Designing a minibinder against a DUF2283 domain-containing protein from Methanobrevibacter

Target sequence: MNQVKKFDLEYSYDSEVDSIHIRITDKYEYKESLELEDGIILDFSTEGIPVSLEILDISDLFSVDKECFENIENINISIDITNFRISLNLLIEVLIKNEIVNRPFSTIAKNDINIPEMNVICSC

Starting binder sequence: SEGAKKAYKILRKNRGALKNLSDEEVDELLELAPFEGLVKLLARMSDEERDSARALLERLAKKAHERR

Folding the sequences together gives this model.
Amino acid sequence: MNQVKKFDLEYSYDSEVDSIHIRITDKYEYKESLELEDGIILDFSTEGIPVSLEILDISDLFSVDKECFENIENINISIDITNFRISLNLLIEVLIKNEIVNRPFSTIAKNDINIPEMNVICSC
Amino acid sequence: SEGAKKAYKILRKNRGALKNLSDEEVDELLELAPFEGLVKLLARMSDEERDSARALLERLAKKAHERR
């Protein structure tokens, strides 16, 4: 039986380096990081749970002004881990001029670090 | 600054292995940002990396002093 794990998220945005750090609100013990692709870094707990995501140069990635990340309405993340792959699906909704704008992003990396299979759904 | 962004990328990509940065990578960090700026960037990293970050800070401080 595949287990789907659900977590609540919090985030912070650093405009000086243009990075967003998104993390689960539960306590965890950090174990290791994996760069899924350039500037997209996923942290794992000792239990194999993906506990934080950091995206560097996010305003360039989504082609929006940095100010948009001070007004994030929703963040939705789905992470699917198999023996061979780690798939990340991210949706950020930002408020621009009183209008919600959706910014999706997806990437897949090899599971070279032997993270156990799981499906994680996170939101804030 | 662009130098600070590049330095942060190097530090973040090597989280968990900061003490294993090569001397060339440490030199690159000092080319990208002054020592005090690198201290601020390392402070943004989690408390779990504190020992590894401390070791890197000692290497950075030594090389920054030697470059004056």
């Amino acid at each position: 039986m595949n287990q789907v794990k659900k977590f609540d998220l919090e985030y912070s945005y650093d405009s000086e380096v243009d990075s967003i750090h998104i993390r689960i609100t539960d306590k965890y013990e950090y174990k290791e990081s994996l760069e899924l692709e350039d500037g997209i870094i996923l942290d794992f707990s000792t239990e194999g749970i993906p506990v934080s995501l950091e995206i560097l140069d996010i305003s360039d990635l989504f082609s929006v002004d940095k100010e948009c990340f001070e007004n994030i309405e929703n963040i939705n993340i789905s992470i699917d881990i198999t023996n061979f792959r780690i798939s990340l699906n991210l949706l950020i909704e930002v408020l621009i001029k009183n209008e919600i704008v959706n910014r999706p992003f997806s990437t897949i990396a090899k599971n070279d670090i032997n993270i156990p299979e799981m499906n994680v759904i996170c939101s804030c | 600054s662009e130098g600070a962004k590049k330095a942060y990328k190097i530090l973040r990509k090597n989280r968990g292995a900061l003490k294993n940065l090569s001397d060339e990578e440490v030199d690159e960090l000092l080319e990208l940002a002054p020592f005090e700026g690198l201290v601020k960037l390392l402070a943004r990293m989690s408390d779990e990396e504190r020992d590894s970050a401390r070791a890197l800070l000692e290497r950075l401080a030594k090389k920054a002093h030697e470059r004056r």

All structures and binding outcomes here are computed predictions, and none has been checked by experiment.

Mutant 1. With the binder replacements arginine 12 to leucine and arginine 44 to histidine, is binding tightened or loosened? Prediction: seemingly neither, so the starting design remains the running best. Arg12, in helix 1, forms salt bridges with target Asp43 and Glu54, and Arg44, in helix 3, forms one with target Asp14. The mutant cannot be placed reliably on the target, so contacts do not explain why losing both arginines changes so little.

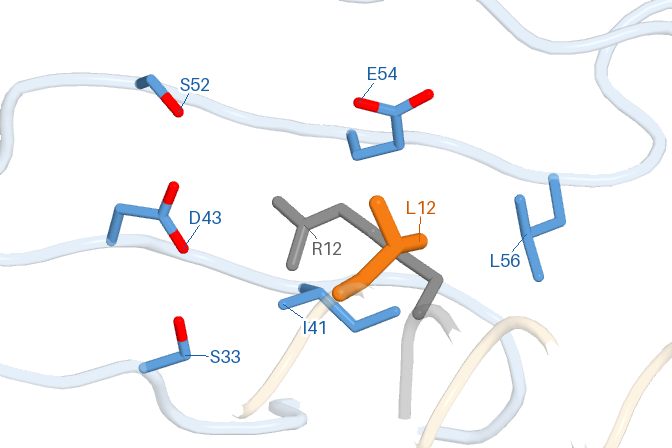
Arginine 12 to leucine near target Ile41, Asp43 and Glu54, with the old side chain gray, the new one orange and target residues blue. Only one of the repeated predictions is pictured each time, with dashes for its possible hydrogen bonds; the text follows the consensus of the predictions, so the two can differ.

Mutant 2. Does changing arginine 12 to alanine and glutamate 49 to phenylalanine affect binding? Prediction: it seems to, and binding improves greatly. Both replacements enter the running best. Ala12 gives up the salt bridges and rests against target Leu56, while Phe49, in helix 4, packs against target Tyr30, which the glutamate only grazed. The binder shifts, and its loop residue Arg15 leaves Tyr30 to touch target Ile41 and pair with target Glu54. Aromatic packing and the new seating may both contribute.

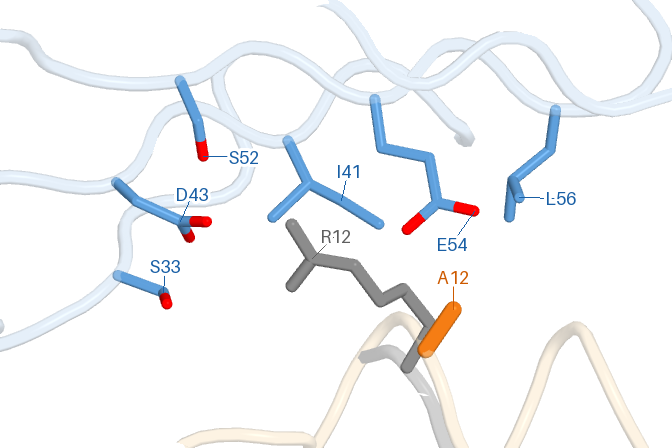
Arginine 12 to alanine, with target Ile41, Asp43, Glu54 and Leu56.

Mutant 3. Is the binder worse than the running best after lysine 13 to arginine and lysine 40 to arginine? Prediction: no, it binds better, and both replacements are carried forward. Arg13, in helix 1, keeps the salt bridges to target Glu35 and Asp38. Arg40, in helix 3, bridges target Asp14 and Glu16, where lysine had no lasting partner, perhaps because arginine's broad charged tip can span two carboxylates. Binder Arg44 also gains a hydrogen bond to target Ser12. Neither replacement can be credited alone.

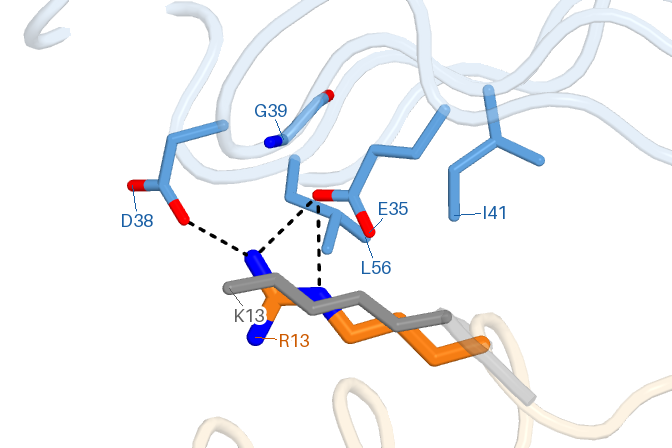
Lysine 13 to arginine, with target Glu35, Asp38 and Leu56.

Mutant 4. With alanine 4 to threonine and leucine 41 to glutamate, is binding tightened or loosened? Prediction: loosened considerably, by the look of it, so neither is kept. Thr4, in helix 1, loses alanine's contact with target Glu16. Glu41, in helix 3, touches target Val17 but brings a negative charge close to target Asp14. Repulsion there could explain why neighbouring binder Arg40 loses both salt bridges.

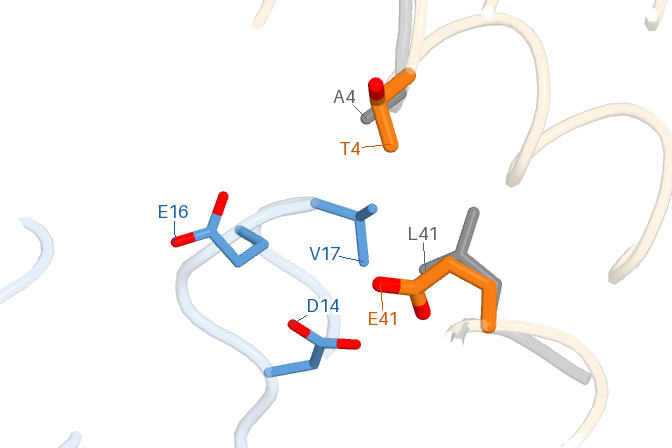
Leucine 41 to glutamate and alanine 4 to threonine, with target Asp14, Glu16 and Val17.

Mutant 5. Do tyrosine 8 to phenylalanine and glutamate 48 to aspartate affect binding? Prediction: they don't appear to, and the running best stands. Phe8, in helix 1, loses the hydrogen bond to target Glu54 but still lies against that residue and target Val17, Ser19 and Leu56, suggesting that the ring matters more than the hydroxyl. Asp48, in helix 4, preserves the contacts with target Tyr28 and Tyr30, though it sits near the like-charged target Asp43.

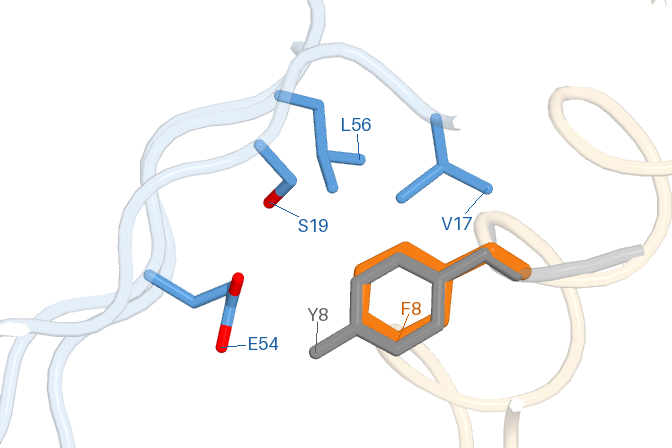
Tyrosine 8 to phenylalanine, with target Val17, Ser19, Glu54 and Leu56.

Mutant 6. Is this a worse binder after lysine 9 to tyrosine and arginine 44 to histidine? Prediction: yes, it binds much worse, and the pair is dropped. Tyr9, in helix 1, still meets target Leu56 but cannot form lysine's salt bridge to target Asp57. The shorter, mostly neutral His44 loses the bridge to target Asp14 and the hydrogen bond to target Ser12. Each replacement removes a positive charge facing an acid, a likely source of the decline.

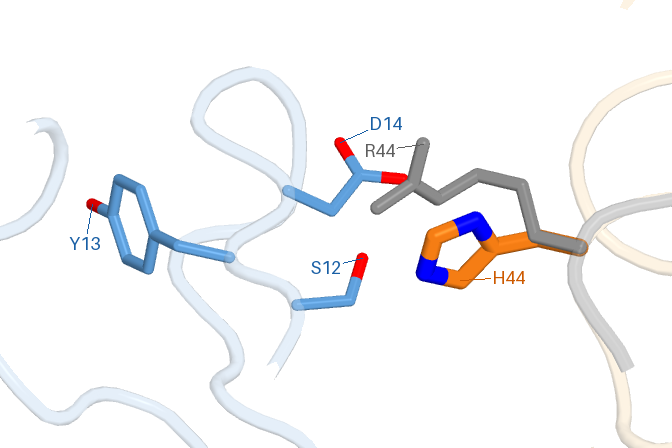
Arginine 44 to histidine, with target Ser12, Tyr13 and Asp14.

Mutant 7. With lysine 9 to arginine and arginine 40 to leucine, does binding tighten or loosen? Prediction: it appears to loosen sharply, so the running best is unchanged. Arg9 keeps the bridge to target Asp57 and adds one to target Asp38. Nonpolar Leu40 cannot pair with target Asp14 or Glu16, and binder Arg44 loses its bond to target Ser12. An extra salt bridge on one patch apparently fails to offset losses on another.

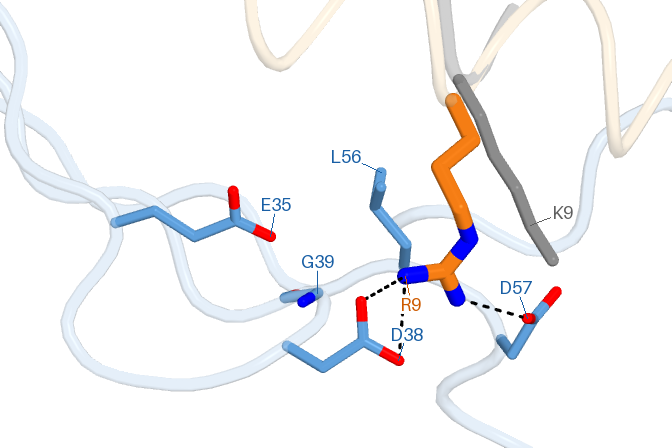
Lysine 9 to arginine, with target Asp38, Leu56 and Asp57.

Mutant 8. Does changing alanine 4 to glutamate and arginine 13 to lysine affect binding? Prediction: it seems to, as binding weakens, and neither is retained. Glu4 puts an acid beside target Glu16, and binder Arg40 loses its bridge to target Asp14. Lys13 still pairs with target Glu35 and Asp38. Charge repulsion is a plausible cause, although the two replacements' effects cannot be separated.

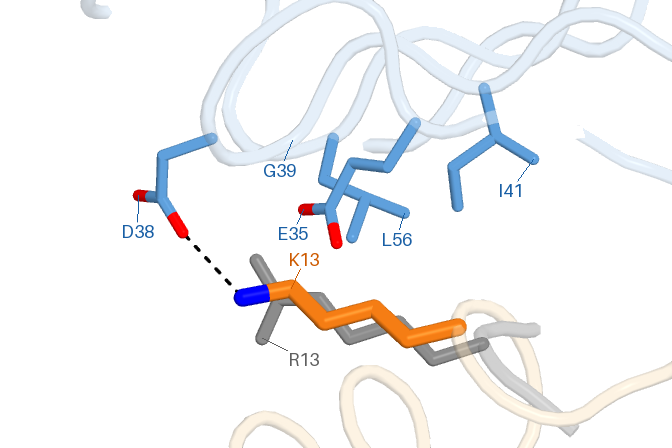
Arginine 13 to lysine, with target Glu35, Asp38 and Leu56.

Mutant 9. After tyrosine 8 to asparagine and arginine 15 to asparagine, is the binder worse than the running best? Prediction: yes, far worse, and it is set aside. Asn8 hydrogen-bonds to target Ser19 but no longer reaches target Glu54 or Leu56. Asn15 trades salt bridges with target Asp43 and Glu54 for hydrogen bonds to target Ser33 and Asp43. Small neutral amides seem poor substitutes for a broad ring and a charge.

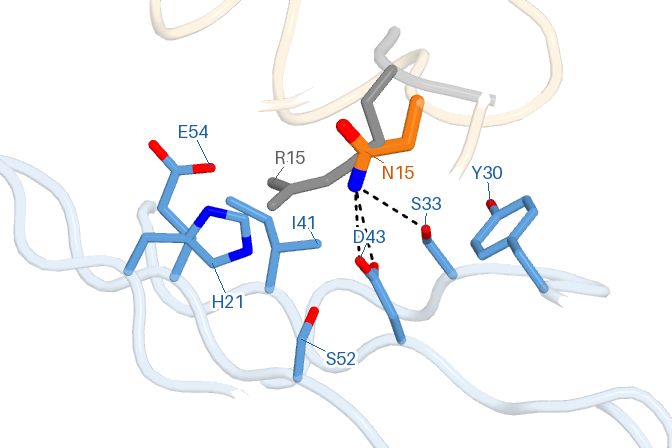
Arginine 15 to asparagine, with target Tyr30, Ser33, Asp43 and Glu54.

Mutant 10. With glycine 16 to glutamine and phenylalanine 49 to isoleucine, is binding tightened or loosened? Prediction: loosened, by the look of it, so both are discarded. Gln16, in the loop, gains contact with target Glu32 and a hydrogen bond to the backbone of target Ser33, while Ile49 still touches target Tyr30. These contacts do not explain the decline. Losing glycine's backbone freedom or the aromatic ring might.

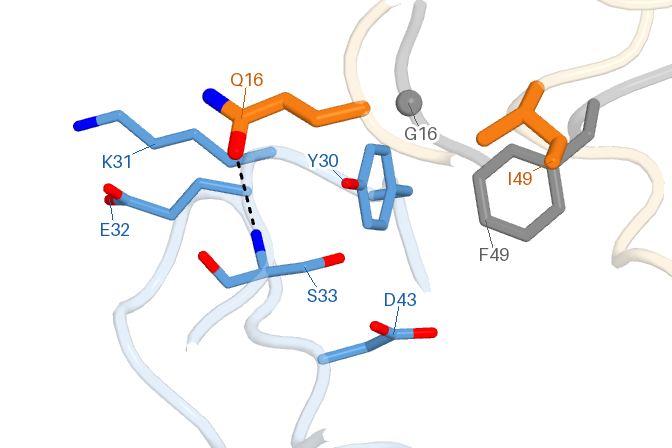
Glycine 16 to glutamine and phenylalanine 49 to isoleucine, with target Tyr30, Glu32 and Ser33.

Mutant 11. Do lysine 9 to tryptophan and arginine 13 to isoleucine affect binding? Prediction: they seem to, weakening it greatly, and the running best stays. The salt bridges from Lys9 to target Asp57 and from Arg13 to target Glu35 and Asp38 disappear. Neither new side chain finds a consistent partner, and the binder sits differently. Hydrophobic groups probably have little to offer this acidic patch.

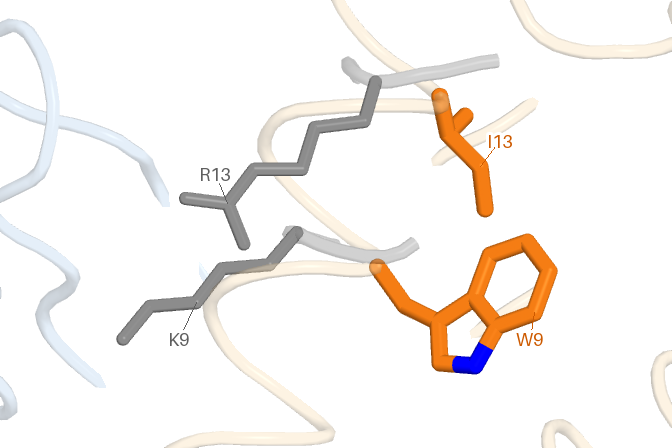
Arginine 13 to isoleucine and lysine 9 to tryptophan, with the old binder laid onto the new pose and no target residue near enough to draw.

Mutant 12. Is this a worse binder after lysine 5 to glycine and tyrosine 8 to methionine? Prediction: yes, it binds worse and is not kept. Gly5 loses the salt bridge to target Asp57 and only brushes target Val17. Met8 retains Val17 but lets go of target Ser19, Glu54 and Leu56. The smaller footprint may account for the result, and glycine could also destabilize helix 1.

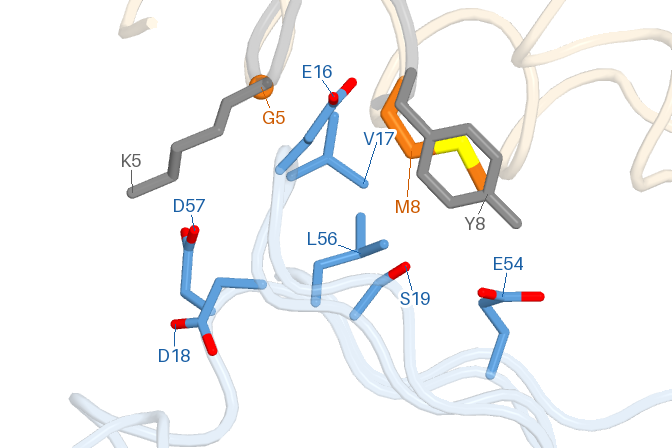
Tyrosine 8 to methionine and lysine 5 to glycine, with target Val17, Glu54, Leu56 and Asp57.

Mutant 13. With glycine 16 to tyrosine and arginine 44 to valine, does binding tighten or loosen? Prediction: it appears to loosen a great deal, so neither goes forward. Tyr16 settles against target Tyr30 and Asp43, while binder Glu48 and Phe49 lose Tyr30, possibly crowded out. Val44 still touches target Asp14, but its side chain can neither pair with that charge nor hydrogen-bond to target Ser12.

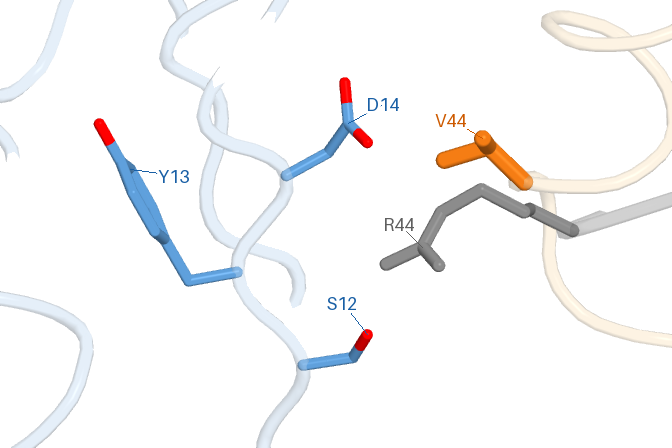
Arginine 44 to valine, with target Ser12, Tyr13 and Asp14.

Mutant 14. Does changing glycine 16 to tyrosine and glutamate 48 to asparagine affect binding? Prediction: it seems to, with binding much weaker, and the running best holds. Here Tyr16 only skims target Tyr30, as glycine did. Asn48 keeps Tyr30 but loses both packing and a hydrogen bond with target Tyr28. That loss may matter, as may strain in a loop deprived of its glycine.

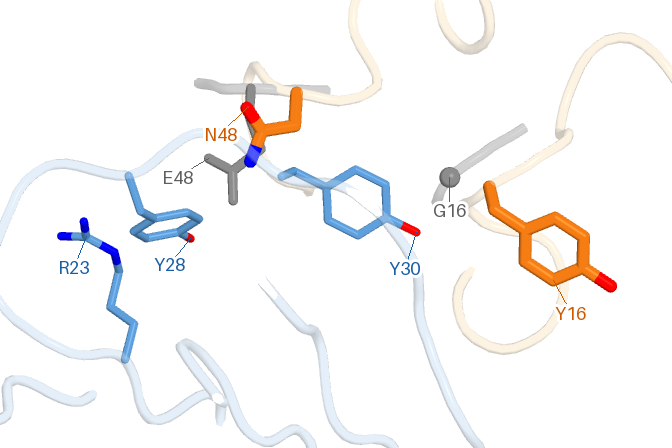
Glutamate 48 to asparagine and glycine 16 to tyrosine, with target Arg23, Tyr28 and Tyr30.

Mutant 15. Is the binder worse than the running best after lysine 5 to tryptophan and tyrosine 8 to phenylalanine? Prediction: yes, much worse, so both are dropped. Trp5 has a hydrogen bond to target Asp57 in place of a salt bridge, and binder Arg40 loses its bridge to target Asp14. Phe8 keeps the ring's packing. Since mutant 5 tolerates Phe8, tryptophan is the likelier cause, though it is not tested alone.

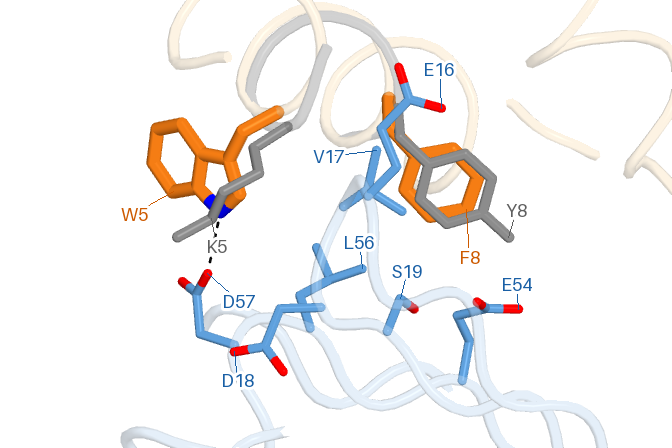
Tyrosine 8 to phenylalanine and lysine 5 to tryptophan, with target Val17, Glu54, Leu56 and Asp57.

Mutant 16. With arginine 15 to histidine and phenylalanine 49 to asparagine, is binding tightened or loosened? Prediction: greatly loosened, by the look of it, leaving the running best in place. The replacements remove the arginine that bridges target Asp43 and Glu54 and the ring that covers target Tyr30. No dependable arrangement of the complex emerges, so the new contacts are unknown.

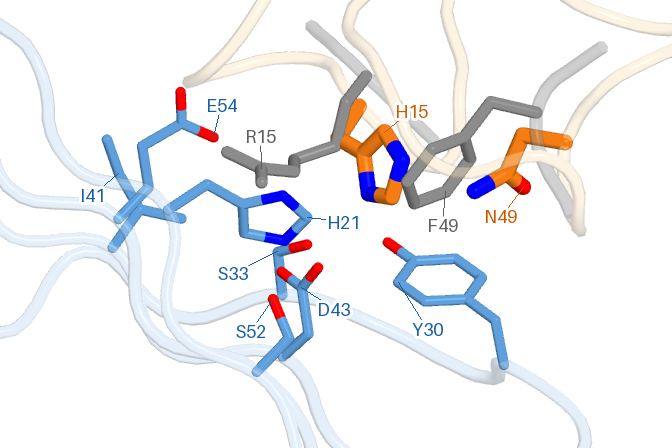
Arginine 15 to histidine and phenylalanine 49 to asparagine, with target Tyr30, Asp43 and Glu54.

Mutant 17. Do arginine 40 to lysine and histidine 65 to alanine affect binding? Prediction: they seem to, since binding weakens, and neither is adopted. Despite its positive charge, Lys40 fails to hold target Asp14 and Glu16. Position 65, in helix 4, makes no persistent contact with either side chain. This echoes mutant 3 in suggesting that arginine's reach matters at position 40, though Ala65 could act indirectly.

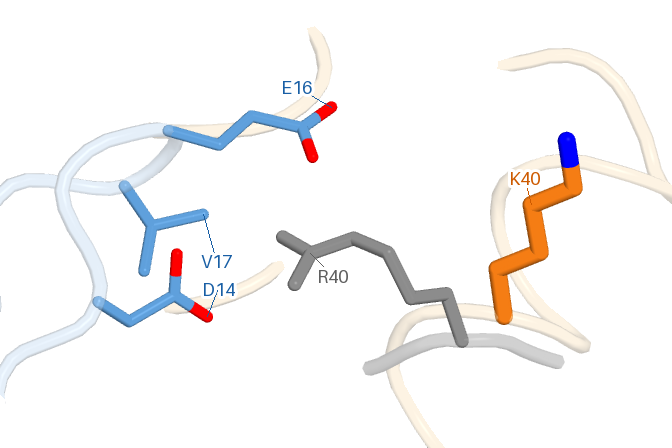
Arginine 40 to lysine, with target Asp14, Glu16 and Val17.

Mutant 18. Is this a worse binder after alanine 12 to histidine and arginine 13 to asparagine? Prediction: yes, it binds far worse and is set aside. Histidine adds bulk where Ala12 lightly brushes target Ile41, Glu54 and Leu56, and asparagine removes the charge that pairs with target Glu35 and Asp38. Either could hurt, but the mutant's placement is too uncertain to show how.

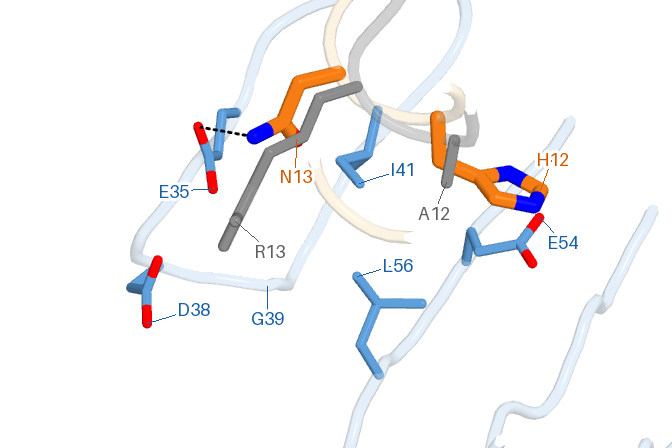
Arginine 13 to asparagine and alanine 12 to histidine, with target Glu35, Asp38, Ile41, Glu54 and Leu56.

The best design overall is mutant 3, which carries arginine 12 to alanine, lysine 13 to arginine, lysine 40 to arginine and glutamate 49 to phenylalanine. It is predicted to bind far better than the start, with a confidently modelled interface.

Final binder sequence: SEGAKKAYKILARNRGALKNLSDEEVDELLELAPFEGLVRLLARMSDEFRDSARALLERLAKKAHERR

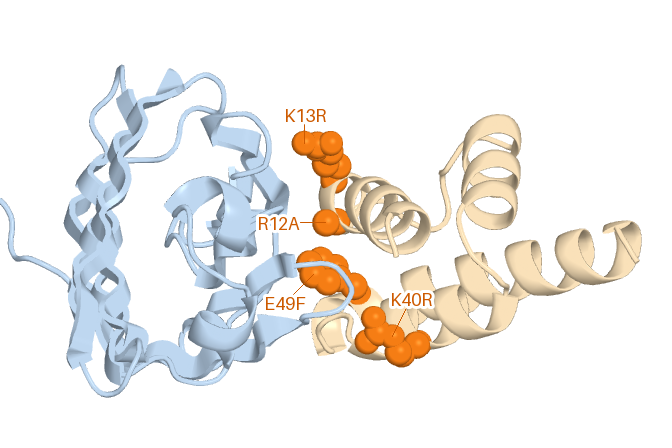
The final complex, with the target pale blue, the binder pale orange and side chains that differ from the start as orange spheres.

Against this largely acidic site, the predictions favor long, positively charged side chains. Binder Lys5 and Lys9 pair with target Asp57, binder Arg13 with target Glu35 and Asp38, and binder Arg15 with target Asp43 and Glu54. From helix 3, Arg40 spans target Asp14 and Glu16, which lysine does not manage, and Arg44 holds target Asp14 and Ser12.

They also favor an aromatic ring at binder position 8, tyrosine or phenylalanine, over target Val17 and Leu56, and phenylalanine at position 49 against target Tyr30. Either glutamate or aspartate at binder position 48 supplies the hydrogen bond to target Tyr28. Small residues appear to suit binder positions 4, 12 and 16.

The predictions argue against placing acids at binder positions 4 or 41, near target Glu16 and Asp14, exchanging the salt-bridging residues for neutral ones, or giving up the rings. Because every mutant combines two replacements, each single-position preference remains an inference.